Editing a minibinder against a nucleoside 2-deoxyribosyltransferase

Covering an oily patch of protein without stranding the polar groups around it is a delicate chemical problem. This site, on a nucleoside 2-deoxyribosyltransferase from a marine sediment metagenome, presented aliphatic and aromatic side chains on helices, bordered by loops that also carried asparagine, threonine and histidine. A 94-residue minibinder addressed it mainly through its third and fourth helices. All structures and binding changes described here were computed from modelled interfaces, and none was measured.

Target sequence: MKVYLCGPMTGETYDEATKWRNETEYKLNVLGIETIDPFRGKAFLEVDGVLGNTNGKSPLESAAGIVTRDCWDVSRCDVLLVNFTGAKIVSIGSCFEIAWAYQRRIPIVIVMEEHGNVHDHCFIDICSGGFRVNSLDAAIELIERMS

Starting binder: GLREKLISVVEKAIKKSKNPEQKAKLKKLLDALKSGDDFKIAEAFLEYFDFAQSQGQVEKSAKLAFAFLALMMSGDDSDFFDEEELEEAFAPIN

The predicted pose of the binder on its target:
Amino acid sequence: MKVYLCGPMTGETYDEATKWRNETEYKLNVLGIETIDPFRGKAFLEVDGVLGNTNGKSPLESAAGIVTRDCWDVSRCDVLLVNFTGAKIVSIGSCFEIAWAYQRRIPIVIVMEEHGNVHDHCFIDICSGGFRVNSLDAAIELIERMS
Amino acid sequence: GLREKLISVVEKAIKKSKNPEQKAKLKKLLDALKSGDDFKIAEAFLEYFDFAQSQGQVEKSAKLAFAFLALMMSGDDSDFFDEEELEEAFAPIN
Repeated sequence: MKVYLCGPMTGETYDEATKWRNETEYKLNVLGIETIDPFRGKAFLEVDGVLGNTNGKSPLESAAGIVTRDCWDVSRCDVLLVNFTGAKIVSIGSCFEIAWAYQRRIPIVIVMEEHGNVHDHCFIDICSGGFRVNSLDAAIELIERMS
Repeated sequence: GLREKLISVVEKAIKKSKNPEQKAKLKKLLDALKSGDDFKIAEAFLEYFDFAQSQGQVEKSAKLAFAFLALMMSGDDSDFFDEEELEEAFAPIN
């Protein structure tokens, strides 16, 4: 089983984007579950400690390159884990990945606060089929039971 | 449906815009929407959002992200977005 680590990058610090992914990867790997980290090789998006959407210096830094690799990574995962906890801005990149997983019938697990998250929208609930939890640990437990 | 609504809204936004960079991004988005190619649509949306965010239009990006999600989920007609709501998302950037 391969789990894609989906979540906002734009407007977050490098540490905010990577810390939860690294911790989640460790916990899943202990359970024998592999991960796909979309942040791998995307440090070029960091400007003054803050992550942006694109940086057009090379094919992988362009919008076309980012869309191509992210769509490929989603297409080869078994579960899309989406962590919206603490997000202040709606993540368009996460919405692309949710849409692609939904189209491919890949299960989507949403993590966000019970109330007040900027991603709390009916389309997010529809795409997840009700697989929404309030913490990463609850999501990891759910994913283990799905394996 | 929603794709045709987005095409109409983007055409109007191109006419209203006085910003050449905004116009160029919107024209690319218009071509992508007309093609029906999901990858071209995602590419053009990402480029437009990057531009809009660089101009301080972060809240407009939220409406566009959910419109994109709705478009990809149905691939088709959605009456959940009225034209005025979508027009706000593409308002002129000065």

Each design was made from the best one so far, called the parent sequence, and compared with it. Edited residues always belong to the binder.

1. The first design combined three edits in helix 4: Val58Ile, Ala65Met and Phe66Tyr. Val58 had touched target Ile89, Ala65 had touched Ile92, and Phe66 had lain against Val90, His119, His121 and Ile124. The calculation strongly disfavored the set and could not place the binder reliably. Each edit enlarged a side chain, so crowding was plausible, but none could be blamed individually.

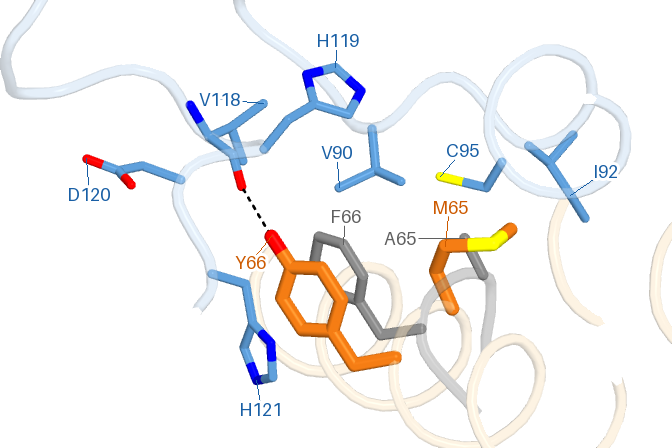
Phe66Tyr and Ala65Met near target Val90, Ile92, His119 and His121, with old side chains in gray, new ones in orange and target residues in blue. In every panel, a dashed line is a polar contact in that particular model; the text goes by what most predictions agree on, which may be fewer bonds.

2. Phe45Tyr and Phe49Met in helix 3 were joined by Leu69Arg in helix 4. The original residues had met target Phe96, Ile92 and the Ile98/Ala99/Phe123 patch, respectively. Together the edits were predicted to be severely damaging, and no dependable pose emerged. Pushing arginine's charge into a nonpolar patch seemed the likeliest cause, although it was not tested alone.

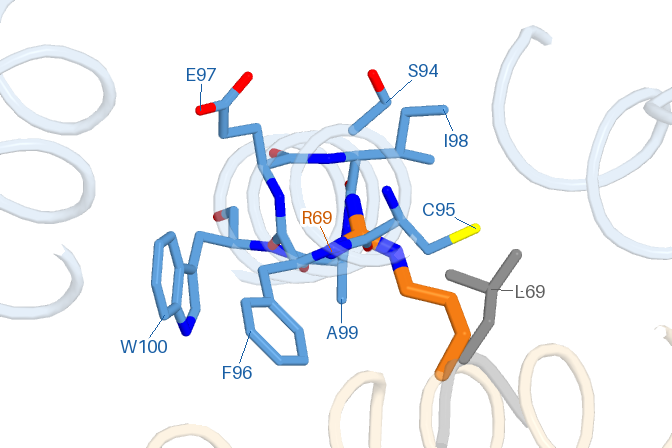
Leu69Arg, with the variant laid onto the earlier design's pose, near target Cys95, Phe96, Ile98 and Ala99.

3. Phe49Glu replaced an aromatic ring that had rested on target Ile92. This edit was predicted to strengthen binding greatly, and the design became the parent sequence. Glu49 still touched Ile92 and added a hydrogen bond to target Asn53, while binder Asp50 gained bonds to the backbone of Asn53 and Thr54. Glutamate probably suited this boundary because its methylenes could lie on the isoleucine while its carboxylate faced the polar loop.

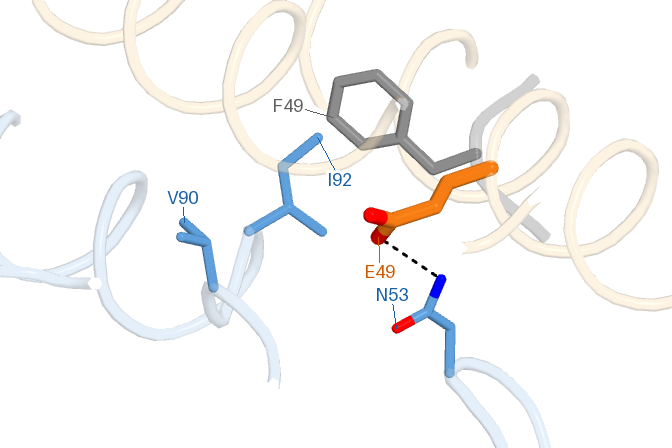
Phe49Glu beside target Asn53, Val90 and Ile92.

4. Leu69Asn was paired with Phe80Glu. In the new parent sequence, Leu69 contacted target Ala99, Phe123, Ile124 and Cys127, and Phe80, in a loop, also touched Phe123. The pair was predicted to be highly deleterious. Asn69 exchanged its nonpolar contacts for a hydrogen bond to the backbone of target Cys95, Glu80 stayed against Phe123, and binder Glu49 lost its bond to Asn53. Both edits brought polar groups to an oily surface, so either could have been costly.

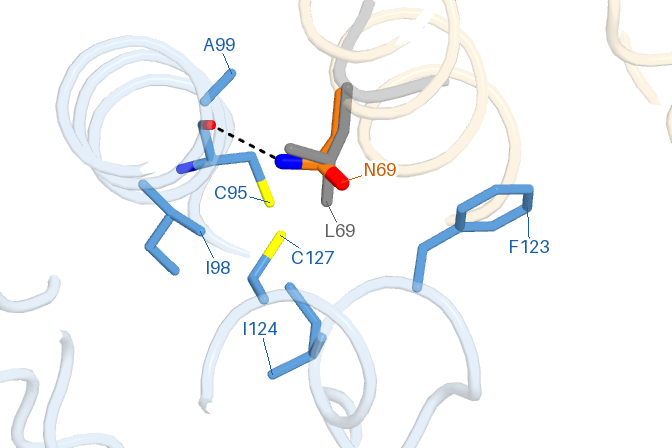
Leu69Asn among target Cys95, Ala99, Phe123, Ile124 and Cys127.

5. Phe66Leu shortened a helix 4 residue that had reached target Val90, Cys95, His119, His121 and Ile124. The predicted effect was neutral, and the parent sequence stayed. Leu66 retained only His121, while binder Glu49 picked up target Thr10. The ring's broad reach was apparently dispensable when a hydrophobic side chain took its place.

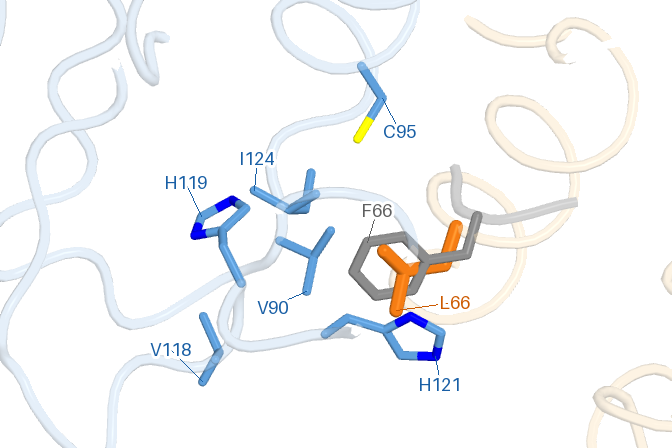
Phe66Leu near target Val90, Cys95, His119, His121 and Ile124.

6. Here Leu69Asn was combined with Ser78Leu. Leu69 had lain against target Ala99, Phe123, Ile124 and Cys127, whereas Ser78, in a loop, had made no lasting contact. Binding was predicted to weaken sharply, and the binder's placement became uncertain. Suspicion fell on the edit shared with design 4, though Ser78Leu might have contributed.

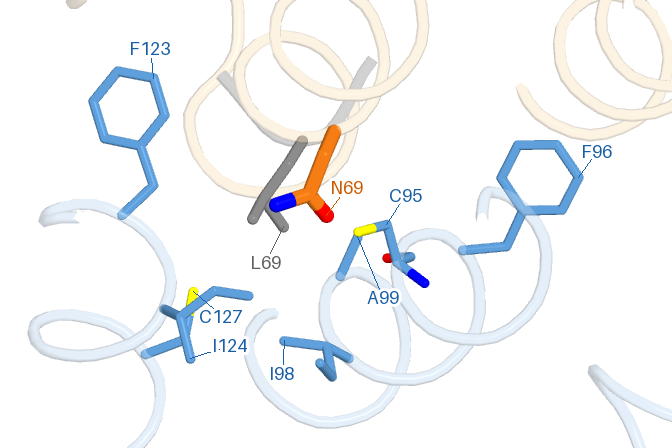
Leu69Asn, with the variant superposed on the earlier design's pose, near target Cys95, Ala99, Phe123 and Ile124.

7. Phe39Met and Ser74Phe altered opposite helices. Phe39, in helix 3, had touched target Val67 and Cys71, while Ser74, in helix 4, had no regular partner. The calculation favored the pair, and both edits entered the parent sequence. Met39 kept the old contacts and reached target Trp100, and Phe74 joined the residues around Phe123. A flexible thioether and an added ring may each have extended the nonpolar packing, but their shares could not be separated.

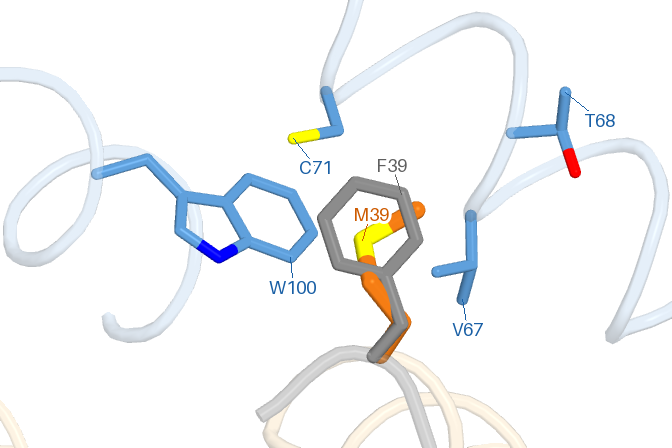
Phe39Met beside target Val67, Thr68, Cys71 and Trp100.

8. Leu69Asn was then made alone, at a point when the leucine contacted target Ala99 and Phe123. It was predicted to be very damaging, with no trustworthy pose. This edit was therefore sufficient for a large predicted loss. Asparagine is close to leucine in size, so the likely cost was burying an amide where a hydrocarbon had fitted.

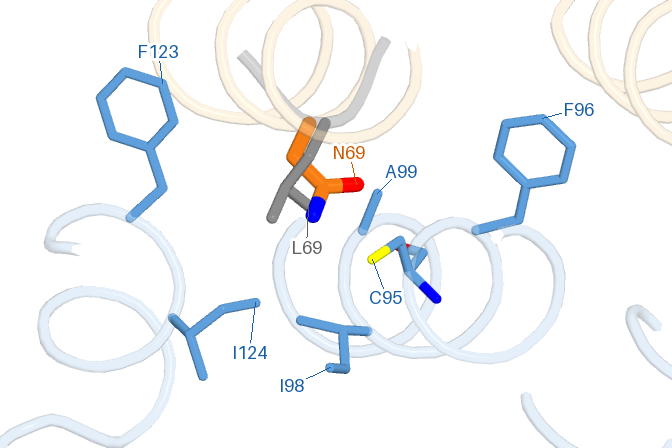
Leu69Asn near target Cys95, Phe96, Ala99 and Phe123.

9. Ala42Leu, Ala62Ser and Ala70Val replaced alanines across both helices. Ala42 had faced target Val67, Phe96 and Trp100, Ala62 had faced Val90, and Ala70 had faced Phe123. The combination was predicted to be tolerated, without a gain that would displace the parent sequence. Each new residue kept the same partners. Binder Leu69 gained Ile124, but Met39, Phe45 and Leu46 lost Trp100, Phe96 and Ile66, respectively, suggesting that the added bulk merely redistributed the packing.

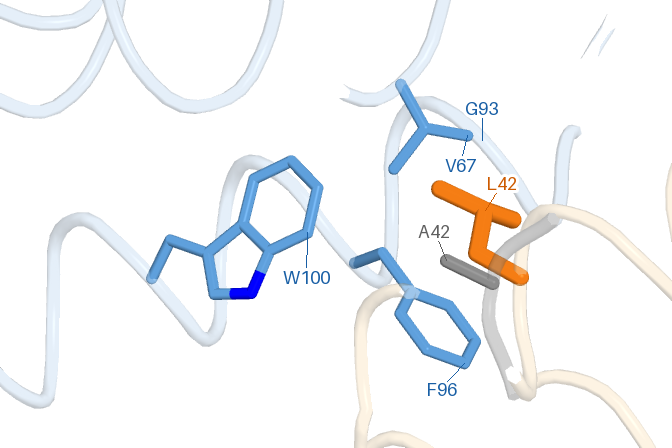
Ala42Leu facing target Val67, Gly93, Phe96 and Trp100.

10. Ala62Val enlarged the helix 4 methyl group that sat on target Val90. The calculation disfavored it. Val62 touched the same residue, so the contacts did not explain the loss. Since serine had been accepted within design 9, valine's branched shape may have fitted the gap or the helix less well.

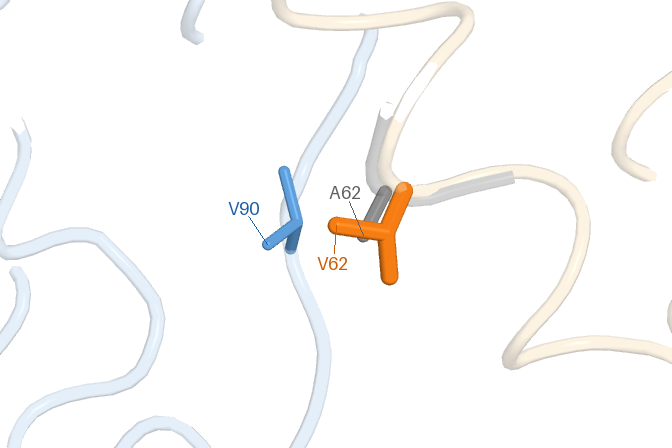
Ala62Val against target Val90.

11. Leu46Met accompanied Leu69Asn. Leu46, in helix 3, had touched target Asn53 and Ile66 and bonded to Asn53 through its backbone, while Leu69 had met Ala99 and Phe123. The predicted result was strongly deleterious. Met46 preserved its predecessor's interactions and added Val67, and Asn69 again bonded to the backbone of Cys95. That bond apparently did not repay the lost packing, and any effect of the methionine was obscured.

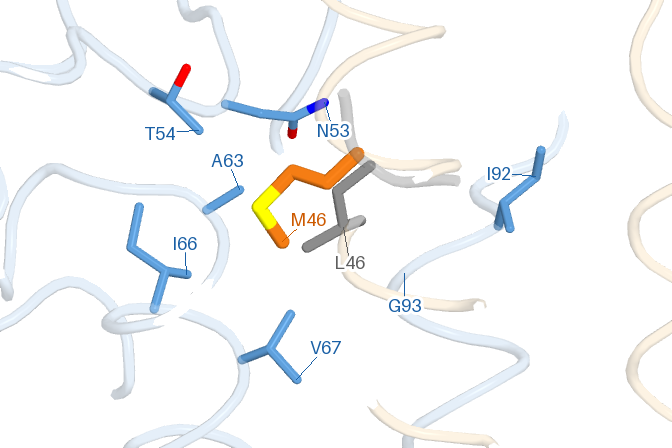
Leu46Met near target Asn53, Ala63, Ile66 and Val67.

12. Glu49His changed a residue that by now touched target Thr10 and Ile92 and was hydrogen-bonded to Thr10 and Asn53. It was predicted to weaken binding. His49 kept only the Ile92 contact, and binder Leu46 and Gln53 lost their bonds to target Asn53 and Leu51. A rigid, largely uncharged ring seemed a poor substitute for a carboxylate beside this loop.

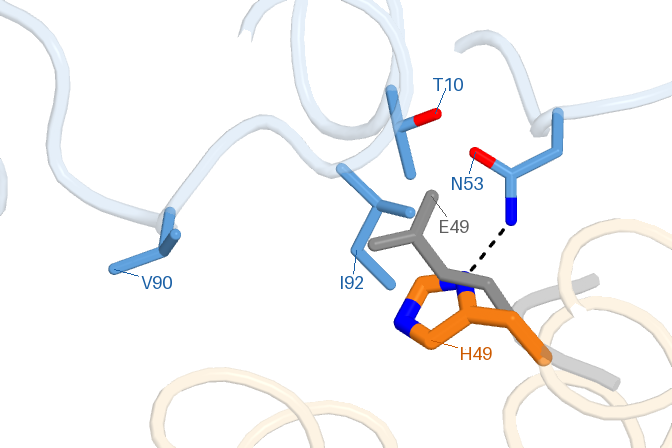
Glu49His near target Thr10, Asn53 and Ile92.

13. Glu49Asp and Asp50Glu swapped neighboring acids, and Leu2Phe changed a helix 1 residue with no stable target contact. Glu49 had engaged target Thr10, Asn53 and Ile92, while Asp50 had touched Gly52 and bonded to Asn53 and Thr54. The set was predicted to be beneficial and became the parent sequence. Asp49 touched only Ile92, Glu50 bonded to the side chain and backbone of Thr54, and Phe2 stayed out of contact. Binder Leu46, Phe66 and Phe68 gained Ala63, Phe123 and Ala99, respectively. Better seating of the helices may have outweighed the lost hydrogen bonds, but no single edit could be credited.

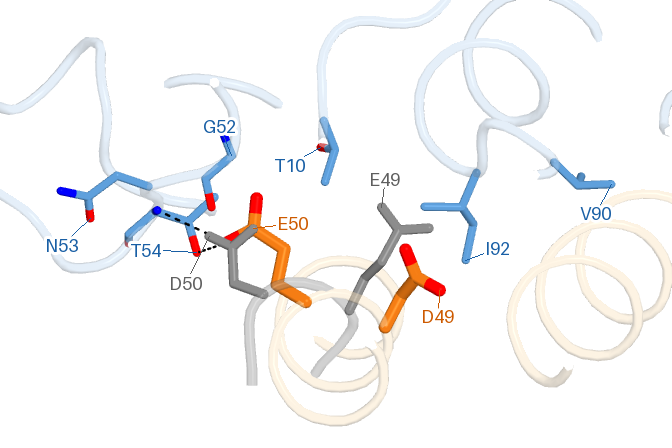
Asp50Glu and Glu49Asp near target Thr10, Asn53, Thr54 and Ile92.

14. Ala42Phe, Ala62Val and Phe68Val came together. Ala42 had contacted target Val67 and Phe96, Ala62 had met Val90, and Phe68 had covered Phe96 and Ala99. This design was heavily disfavored by the calculation. Phe42 additionally reached Gly93 and Trp100, Val62 stayed on Val90, and Val68 lost Ala99. Binder Phe45 and Leu46 also gave up packing, as though the new ring had wedged helix 3 away, although Ala62Val had already been disfavored alone.

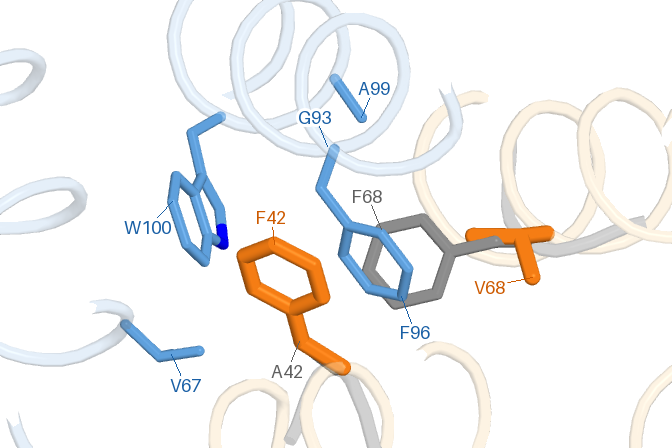
Ala42Phe and Phe68Val around target Val67, Phe96, Ala99 and Trp100.

15. Val58Trp placed a large ring where valine had touched target Ile89, early in helix 4. It was predicted to be neutral and was not carried forward. Trp58 also touched only Ile89, which suggested an open edge with spare room but little more to grip.

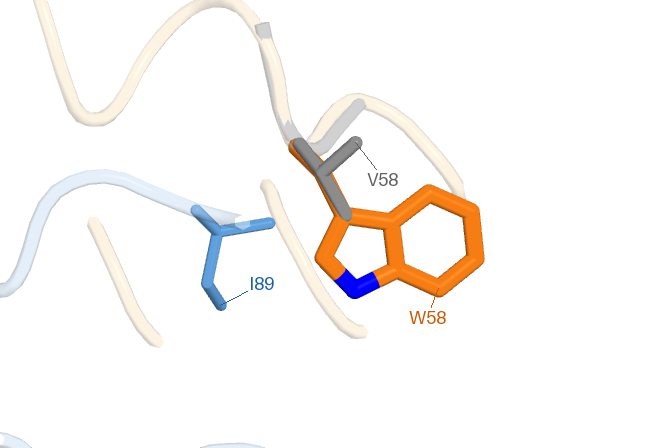
Val58Trp next to target Ile89.

16. Met39Phe and Asp49Phe restored two starting residues, alongside Ser61Ala. Met39 had contacted target Val67, Cys71 and Trp100, Asp49 had touched Ile92, and Ser61 had just grazed Ile89 and Val90. A large loss of binding was predicted. Phe39 kept only Cys71, Phe49 lay on Ile92, Ala61 made no persistent contact, and binder Phe45 lost both Ile92 and Phe96. The result agreed with design 3 in pointing to an acid at position 49, though the other edits may have mattered.

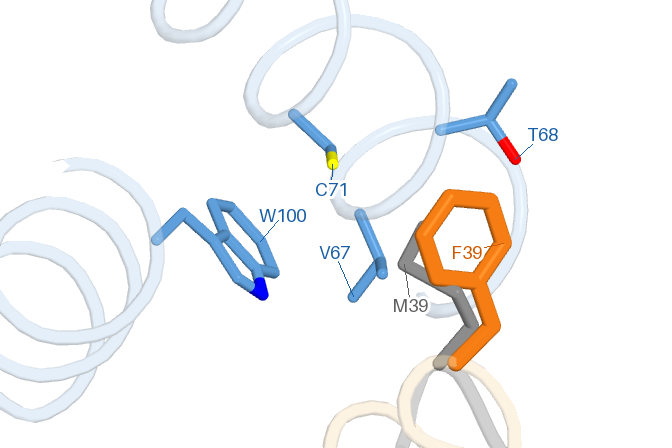
Met39Phe near target Val67, Cys71 and Trp100.

17. Glu43Ser, Phe45Tyr and Glu50Ser all lay in helix 3. Glu43 had touched target Ala63 and Ala64, Phe45 had met Ile92 and Phe96, and Glu50 had bonded to Thr54. The three were predicted to be severely damaging together. Ser43 bonded to the backbone of Ala64, Tyr45 kept the ring's partners, and Ser50 bonded to Asn53 in place of Thr54. Binder Phe66, Phe68 and Leu69 lost packing, so shortening the acids or adding the ring hydroxyl may have shifted the whole binder.

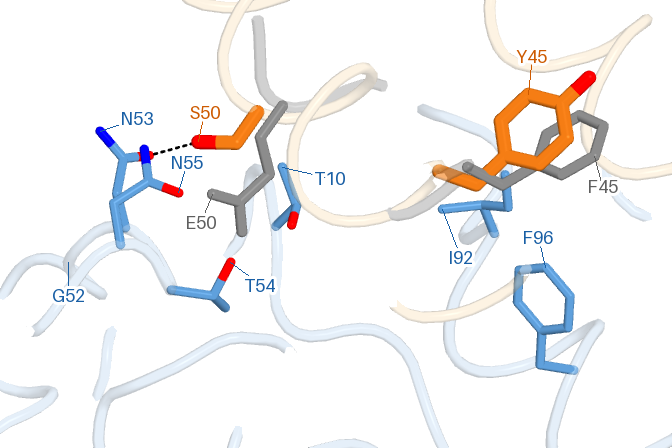
Glu50Ser and Phe45Tyr near target Asn53, Thr54, Ile92 and Phe96.

Design 13 was the best overall, with a confidently modelled interface and a large predicted advantage over the start. Its net edits were Leu2Phe, Phe39Met, Phe49Asp, Asp50Glu and Ser74Phe.

Final binder: GFREKLISVVEKAIKKSKNPEQKAKLKKLLDALKSGDDMKIAEAFLEYDEFAQSQGQVEKSAKLAFAFLALMMFGDDSDFFDEEELEEAFAPIN

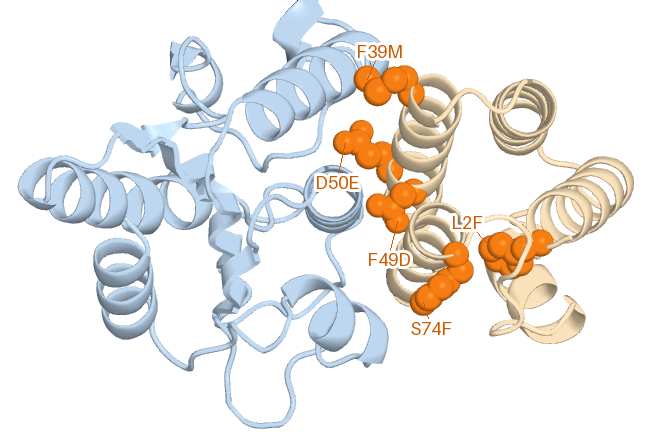
The whole final complex, with the target in pale blue, the binder in pale orange and side chains that differ from the start as orange spheres.

For this target, the predictions favored a hydrophobic center with an acidic edge. The clearest requirement was at binder position 69, where leucine lay against target Cys95, Ala99 and Phe123 and every design with a polar replacement fared much worse. Binder Phe45, Leu46 and Phe68 covered target Phe96, while Met73, Phe80 and Phe81 gathered around Phe123, although these were not tested singly. Met39 near target Trp100 and Phe74 on Phe123 were favored as a pair.

At the edge, the calculation preferred glutamate to phenylalanine or histidine at binder position 49, and aspartate served there in the best design. Position 50 carried an acid bonded to target Thr54 in each improved design. Position 62 was best kept small, whereas position 58 accepted tryptophan and position 66 accepted leucine. The predictions argued against polar groups in the center, valine at 62 and rings at 49, and, less certainly, against a ring at 42, tyrosine at 45 or serines at 43 and 50.